The binder covered a surface of the DUF1264 domain-containing protein from Pentapetalae made up of a long strand near the N terminus, the loops beside it and parts of nearby helices. All structures here were modeled, so every effect on binding is a prediction and not a measurement.

Target sequence: MTRQVEAHHYCGHQNEDMRQCLIYDSPDADARLIGLEYIVSENLFLGLPDEEKPLWHSHEYEIKSGVLFMPGVPGPIERHDLEKVAKTYGKVFHFWQVDKGNNLPLGLPQIMMALTSDGQLDEDFLRGVEKRYGISVNKERENRAHITGPTHGIHPLANGGGKGLITELREVDCKPTDSVPRVFV

Starting binder, an 89-residue minibinder: MVSEEDKKHRDELKKKVRKALKKGDLKKVLKLIEEYIPKIKNENIREVLTIAKGLLEANIDNMDAGLMKSLKHAIETGAIPYPGILRIP

Backbone model:
Amino acid sequence: MTRQVEAHHYCGHQNEDMRQCLIYDSPDADARLIGLEYIVSENLFLGLPDEEKPLWHSHEYEIKSGVLFMPGVPGPIERHDLEKVAKTYGKVFHFWQVDKGNNLPLGLPQIMMALTSDGQLDEDFLRGVEKRYGISVNKERENRAHITGPTHGIHPLANGGGKGLITELREVDCKPTDSVPRVFV
Amino acid sequence: MVSEEDKKHRDELKKKVRKALKKGDLKKVLKLIEEYIPKIKNENIREVLTIAKGLLEANIDNMDAGLMKSLKHAIETGAIPYPGILRIP
């Protein structure tokens, strides 16, 4: 059973090619900090090692489908930014699996996968979001029809390479680090 | 790249917005954002302030707690909210 989590990303610019986000479980002042995201331009993503690429998801579907939005921001202003984000890739880890109901951020950090196609999102979950924020995903989809995703198309290794990913720990022996002289000039 | 002049103007705006928010003066906050946008050269900072301006202007008579949080994040940290839905594999 695939679990789905509403996540409120607060994303700032690190530079022209990168954004960094803190992720909360709600817009409330007492919301839990549940995760992190880094967002990179298509150019930076294409330069990543192939074994790194599956950790990153495309934002194309989330934006074009209407499920990702900016509450309270006027449509033209919102769409101007979303046109840029639609070409980017994100890497998200959650440290607190709030859907499990634990009162502490237990367990291993888990990579989070984006929605990639129609039919993946639970309809009752979506209706709840639409009601709380007064939005229509279908109307947003229509307004965003002009938006295009990555210039070279979504890379086939992105979005888990079409697979799910999970975090595991492996025990290793911790070896003492030999001292290395440092020279100051 | 964020210049020292841009950093100075951003810090000035933060201080003035904090003061206006203590008084509940959202019209003053809007006026401050409008004043500072042309002083900023960095395009990313200007974009965040433009989003913050739009959010505040559109909701100035009906700012709820979530919108207030979004406004404060934009001004204090340069961060804009994007609610989304994610899957665990």

The binder's C-terminal strand ran along the target's strand, pairing with the backbone of target R3, V5, A7, H9 and C11. The binder's third helix lay against the target from M70 to K84, and its fourth helix reached target Y10 and D28. Each trial was built on the best design so far and compared with it.

In trial 1, L55->E sent computed binding sharply down. Leucine, in the binder's third helix, had rested on target V73, whereas the variant could not be placed reliably on the target. A charged carboxylate was probably a poor partner for that nonpolar loop.

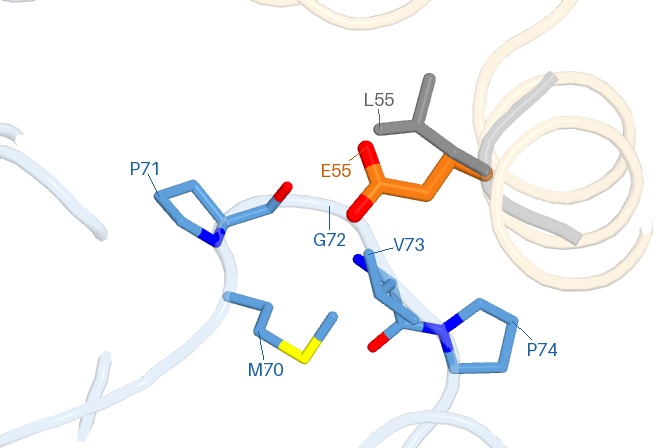
L55->E laid onto the earlier pose, with the old side chain gray, the new one orange and target M70 through P74 blue. Here and below, any dashes link polar atoms that lie close in one sampled model; the description keeps to bonds found in a majority of the models.

Trial 2, I88->Q, was predicted to bind more weakly. Near the end of the binder's strand, isoleucine had leaned on target R3 and M112. Glutamine kept the backbone pairing and the M112 contact, and made hydrogen bonds to target R3 and Q110. Such bonds compete with water, and they apparently did not repay the loss of a hydrophobic side chain.

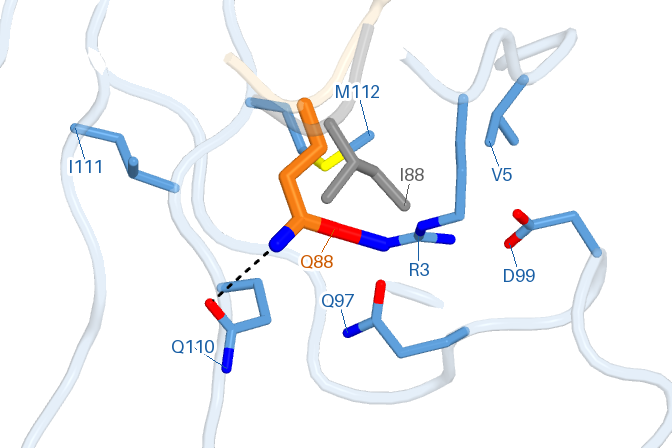
I88->Q beside target R3, V5, Q110 and M112.

G84->I, in trial 3, underperformed in silico. The glycine, midway along the binder's strand, had paired with target A7. Isoleucine touched target E6, H8, F69 and Y133, and its backbone bonded to F69 instead. Despite the added contacts, the branched side chain may have pushed the strand out of its preferred seat.

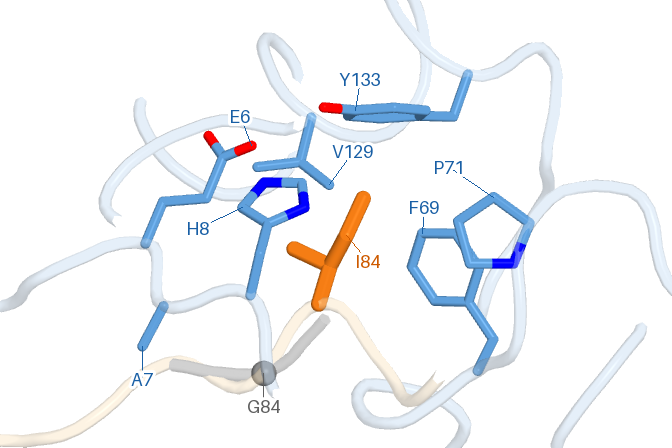
G84->I among target E6, A7, H8, F69 and Y133.

Trial 4 combined K41->E, K72->I and H73->F, and was predicted to bind much more weakly. Binder positions 41, in a loop, and 72, in the fourth helix, had no lasting contact with the target before or after. Phenylalanine at 73 kept histidine's contact with target Y10 and added target Y24. These contacts did not explain the drop, and no single mutation could be blamed.

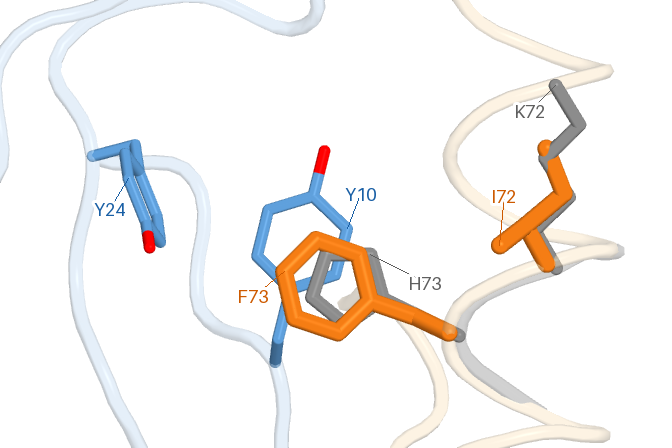
H73->F and K72->I with target Y10 and Y24.

In trial 5, P89->T was expected to reduce affinity. The binder's terminal proline had sat against target M113, G164 and L165, while threonine only grazed target M1, T2, R3 and M112. The rigid, nonpolar ring may have helped hold the end of the chain in place.

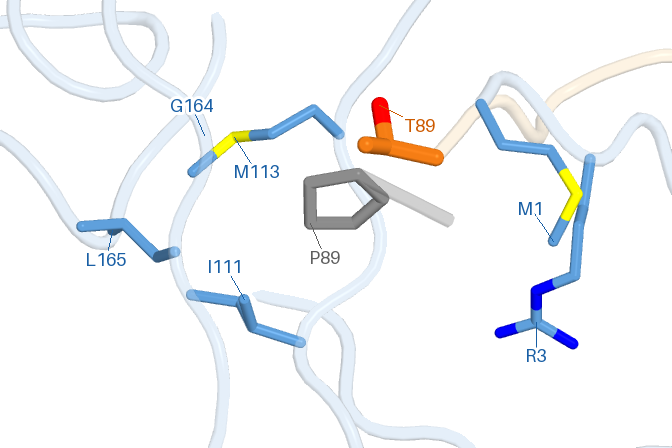
P89->T near target M1, R3, M113, G164 and L165.

With N44->V, N59->E and P89->Q in trial 6, computed binding fell steeply. In the binder's third helix, N44 had touched target H13 and N59 had hydrogen-bonded to the backbone of target G72, while P89 had made its terminal contacts. The variant had no dependable bound arrangement. Glutamate cannot donate a hydrogen bond as asparagine can, which may have mattered, but the effects could not be separated.

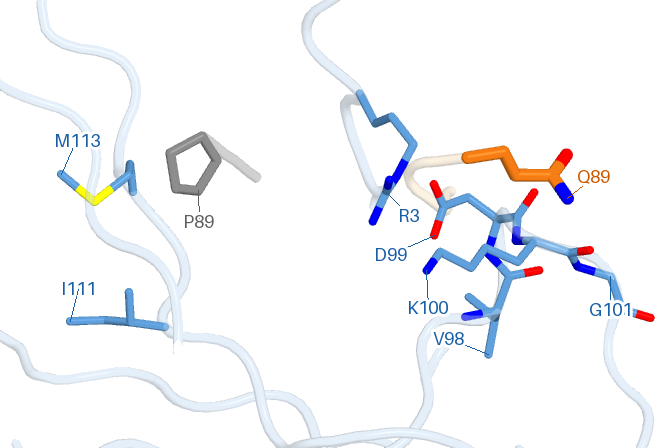
P89->Q laid onto the earlier pose, near target R3, I111 and M113.

Trial 7 brought H9->K, H73->F and I80->T, and outperformed the starting design in silico. Position 9, in the binder's first helix, made no steady contact either way, and F73 again met target Y10 and Y24. In the strand, threonine kept isoleucine's pairing with target C11 and contact with target M70, and added a hydrogen bond to target H13. Nearby, binder G78 paired with the backbone of H13, binder V48 settled against that residue, and binder N44 shifted to target N15. The longer strand pairing plausibly helped. All three mutations were carried forward.

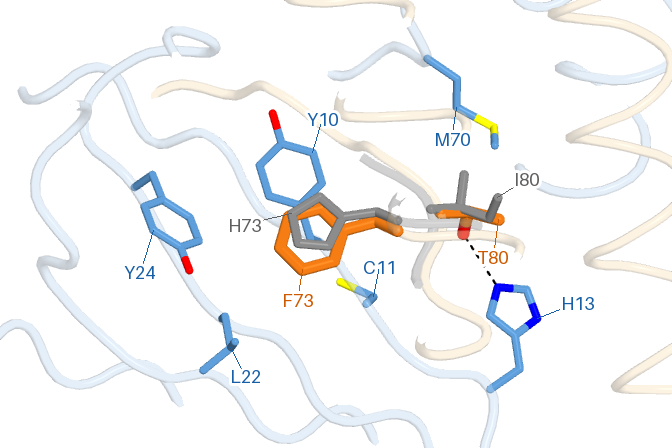
I80->T and H73->F with target Y10, C11, H13, Y24 and M70.

Trial 8, the reversal T80->I, was predicted to bind more weakly than the new best design so far. Pairing with target C11 survived, but target H13 lost its hydrogen bond from threonine and its contacts with binder G78 and V48. This trial isolated position 80, suggesting that its hydroxyl organized the interface around H13.

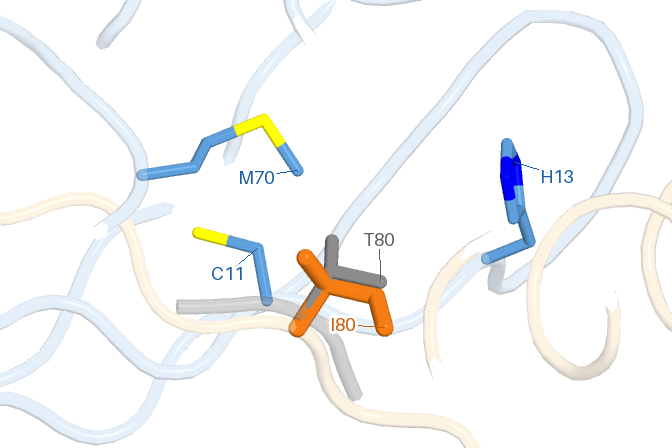
T80->I beside target C11, H13 and M70.

Y82->F, in trial 9, was expected to hurt binding. This tyrosine of the binder's strand had nestled among target C11, L68, M70 and L82 while hydrogen-bonding to target R19 and D81. Phenylalanine still paired with target H9 and touched target I63, M70, L82 and V85, but lacked the side-chain hydrogen bonds. The pocket seemed to suit a ring with a polar tip.

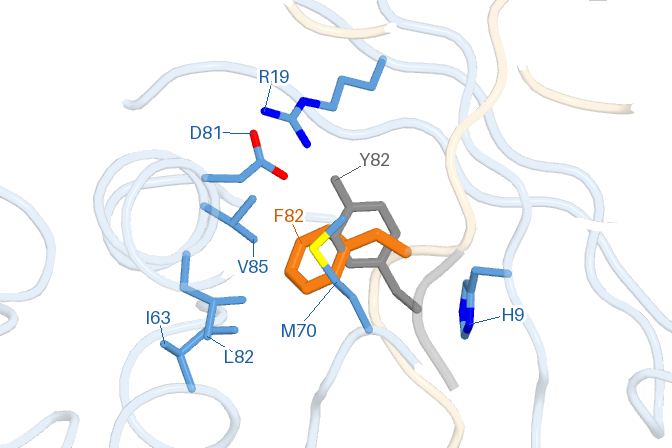
Y82->F among target H9, R19, M70, D81 and L82.

Trial 10 joined N44->R, G84->I and R87->K, and computed binding went down. Arginine at 44 spread from target N15 to H13 and E16 as well. Isoleucine at 84 this time kept the pairing with target A7 and touched target H9 and L68. Lysine at 87, in the strand, lost arginine's hydrogen bond to the backbone of target A114, and binder G78 came unpaired from target H13. The cause was not isolated, although G84->I had already been unfavorable alone.

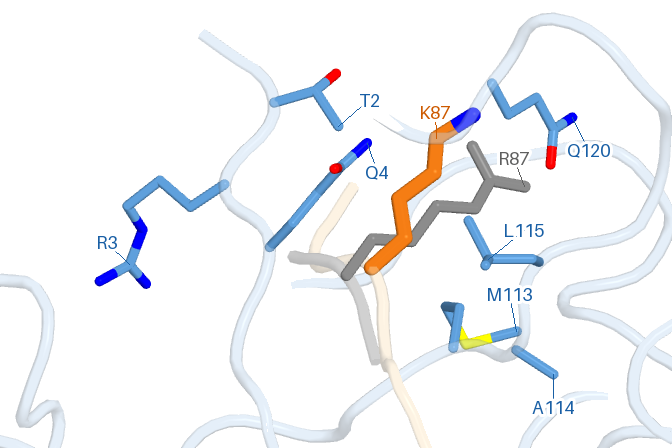
R87->K near target T2, M113, A114 and L115.

In trial 11, K69->A was expected to reduce affinity greatly. From the binder's fourth helix, lysine had lain across target Y10 and hydrogen-bonded to the backbone of target D28. With alanine, no convincing complex emerged. A methyl group offers neither lysine's reach nor its amine, so the helix probably lost an anchor.

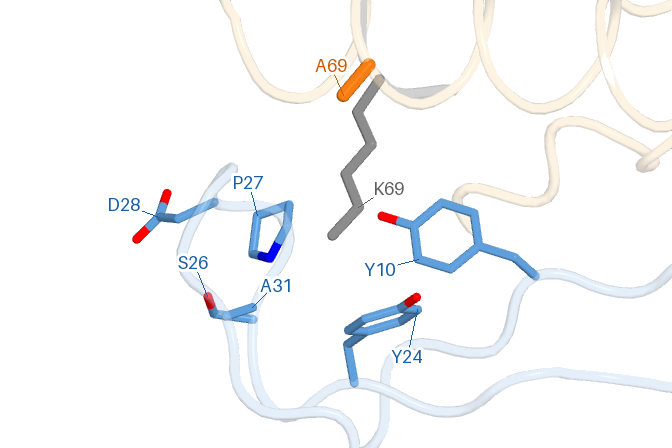
K69->A laid onto the earlier pose, with target Y10, Y24, P27 and D28.

G66->Y underperformed in silico in trial 12. Glycine, in the same helix, had only brushed target P27, whereas tyrosine pressed on target P27 and P71. Meanwhile binder F73 lost target Y24, and binder G78 lost its pairing with target H13. The large ring may have made room for itself at their expense.

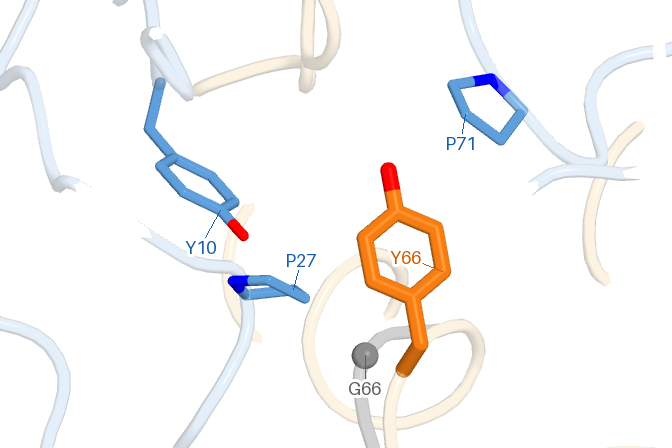
G66->Y with target Y10, P27 and P71.

Trial 13, P83->A, was predicted to bind much more tightly. Proline, in the binder's strand, had contacted target H8, F69 and P71. Alanine kept these neighbors and added a backbone hydrogen bond with F69. Proline has no amide hydrogen to donate, so replacing it likely let the strand fasten more firmly to this target loop. The mutation was carried forward into the best design so far.

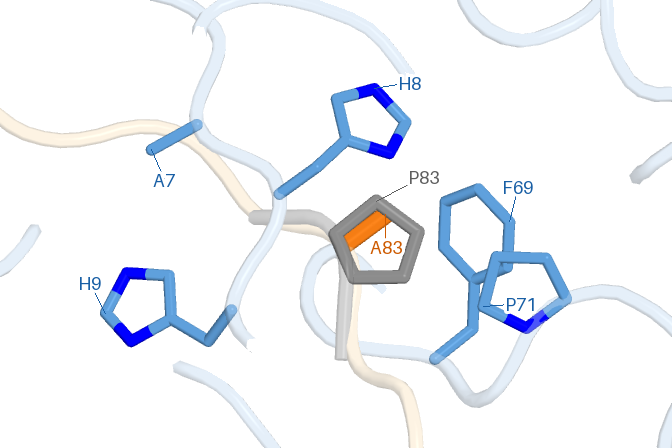
P83->A beside target H8, F69 and P71.

Together, A83->S, R87->K and P89->N left computed binding about the same in trial 14. Serine preserved the backbone bond with target F69 and added a hydrogen bond to target H8. Lysine still paired with target M113 but gave up the bond to target A114. Asparagine kept the contact with target G164 and hydrogen-bonded to target T2. The effects may have been small or may have canceled, and none of the mutations was kept.

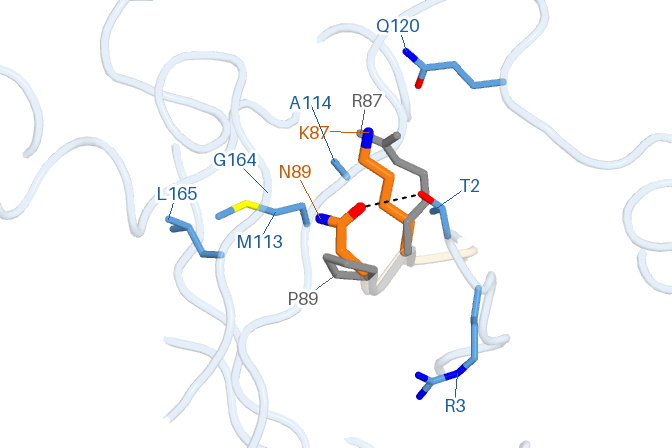
R87->K and P89->N near target T2, M113, A114 and G164.

In trial 15, A83->F performed on a par with the best design so far in silico. The ring added contacts with target E6, V129 and Y133, while the backbone bond with target F69 remained. Since alanine, phenylalanine and the serine-containing variant fared alike, the backbone at 83 seemed to matter more than side-chain size. Alanine stayed.

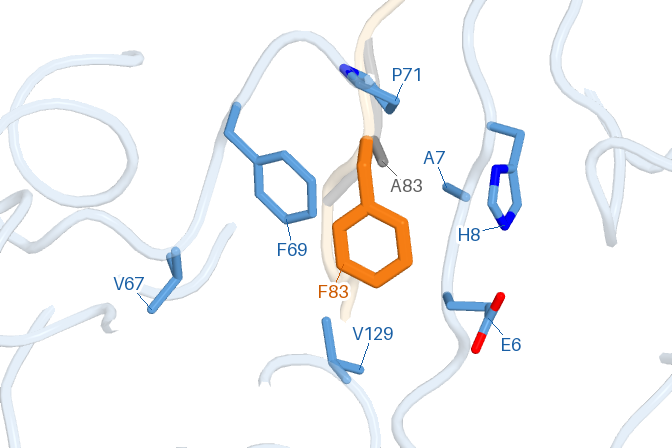
A83->F among target E6, H8, F69, P71 and V129.

Trial 16, G54->V, was expected to hurt binding. Glycine, in the binder's third helix, had scarcely reached target P74 and I77. Valine rested on both, but binder I51 lost its own contact with I77. The added bulk probably disturbed an already close fit.

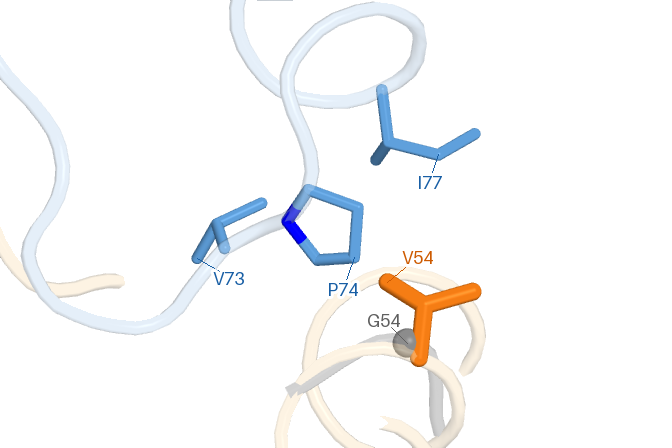
G54->V beside target V73, P74 and I77.

The best design overall was that of trial 13, carrying H9->K, H73->F, I80->T and P83->A. It was predicted to bind much more tightly than the starting design, and its interface was modeled with confidence.

Final binder: MVSEEDKKKRDELKKKVRKALKKGDLKKVLKLIEEYIPKIKNENIREVLTIAKGLLEANIDNMDAGLMKSLKFAIETGATPYAGILRIP

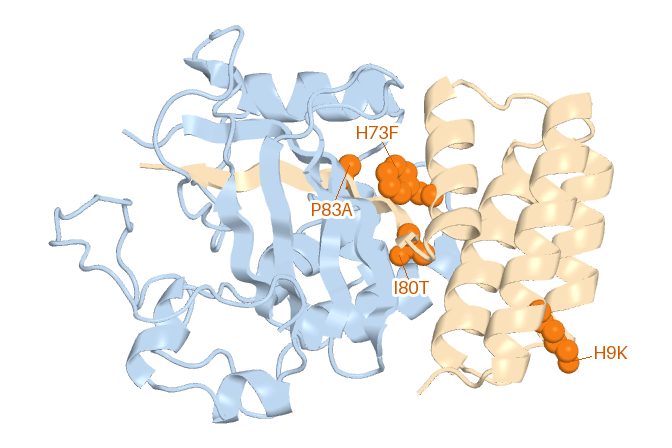
The whole final complex, with the target pale blue, the binder pale orange and side chains that differ from the start as orange spheres.

For this target, the predictions favored a binder strand paired along the target from R3 to H13 and also bonded to the backbone at target F69 and M113. Within that strand, they favored threonine at 80 to engage target H13, tyrosine at 82 to reach target R19 and D81, and a residue with a free backbone amide at 83, where alanine sufficed. Glycine was preferred to isoleucine at 84, hydrophobic isoleucine to glutamine at 88, and proline to threonine at 89. Binder I85 and L86 supplied nonpolar contacts but were never varied.

In the binder's helices, the predictions favored a nonpolar residue at 55 against target V73, and lysine's long, amine-tipped side chain at 69 for target Y10 and D28. Binder F73 fitted against target Y10 and Y24, though its own contribution was never isolated. The predictions argued against a negative charge at 55, a short side chain at 69, proline at 83, and bulky replacements for the glycines at 54, 66 and 84, where extra contacts came with weaker computed binding.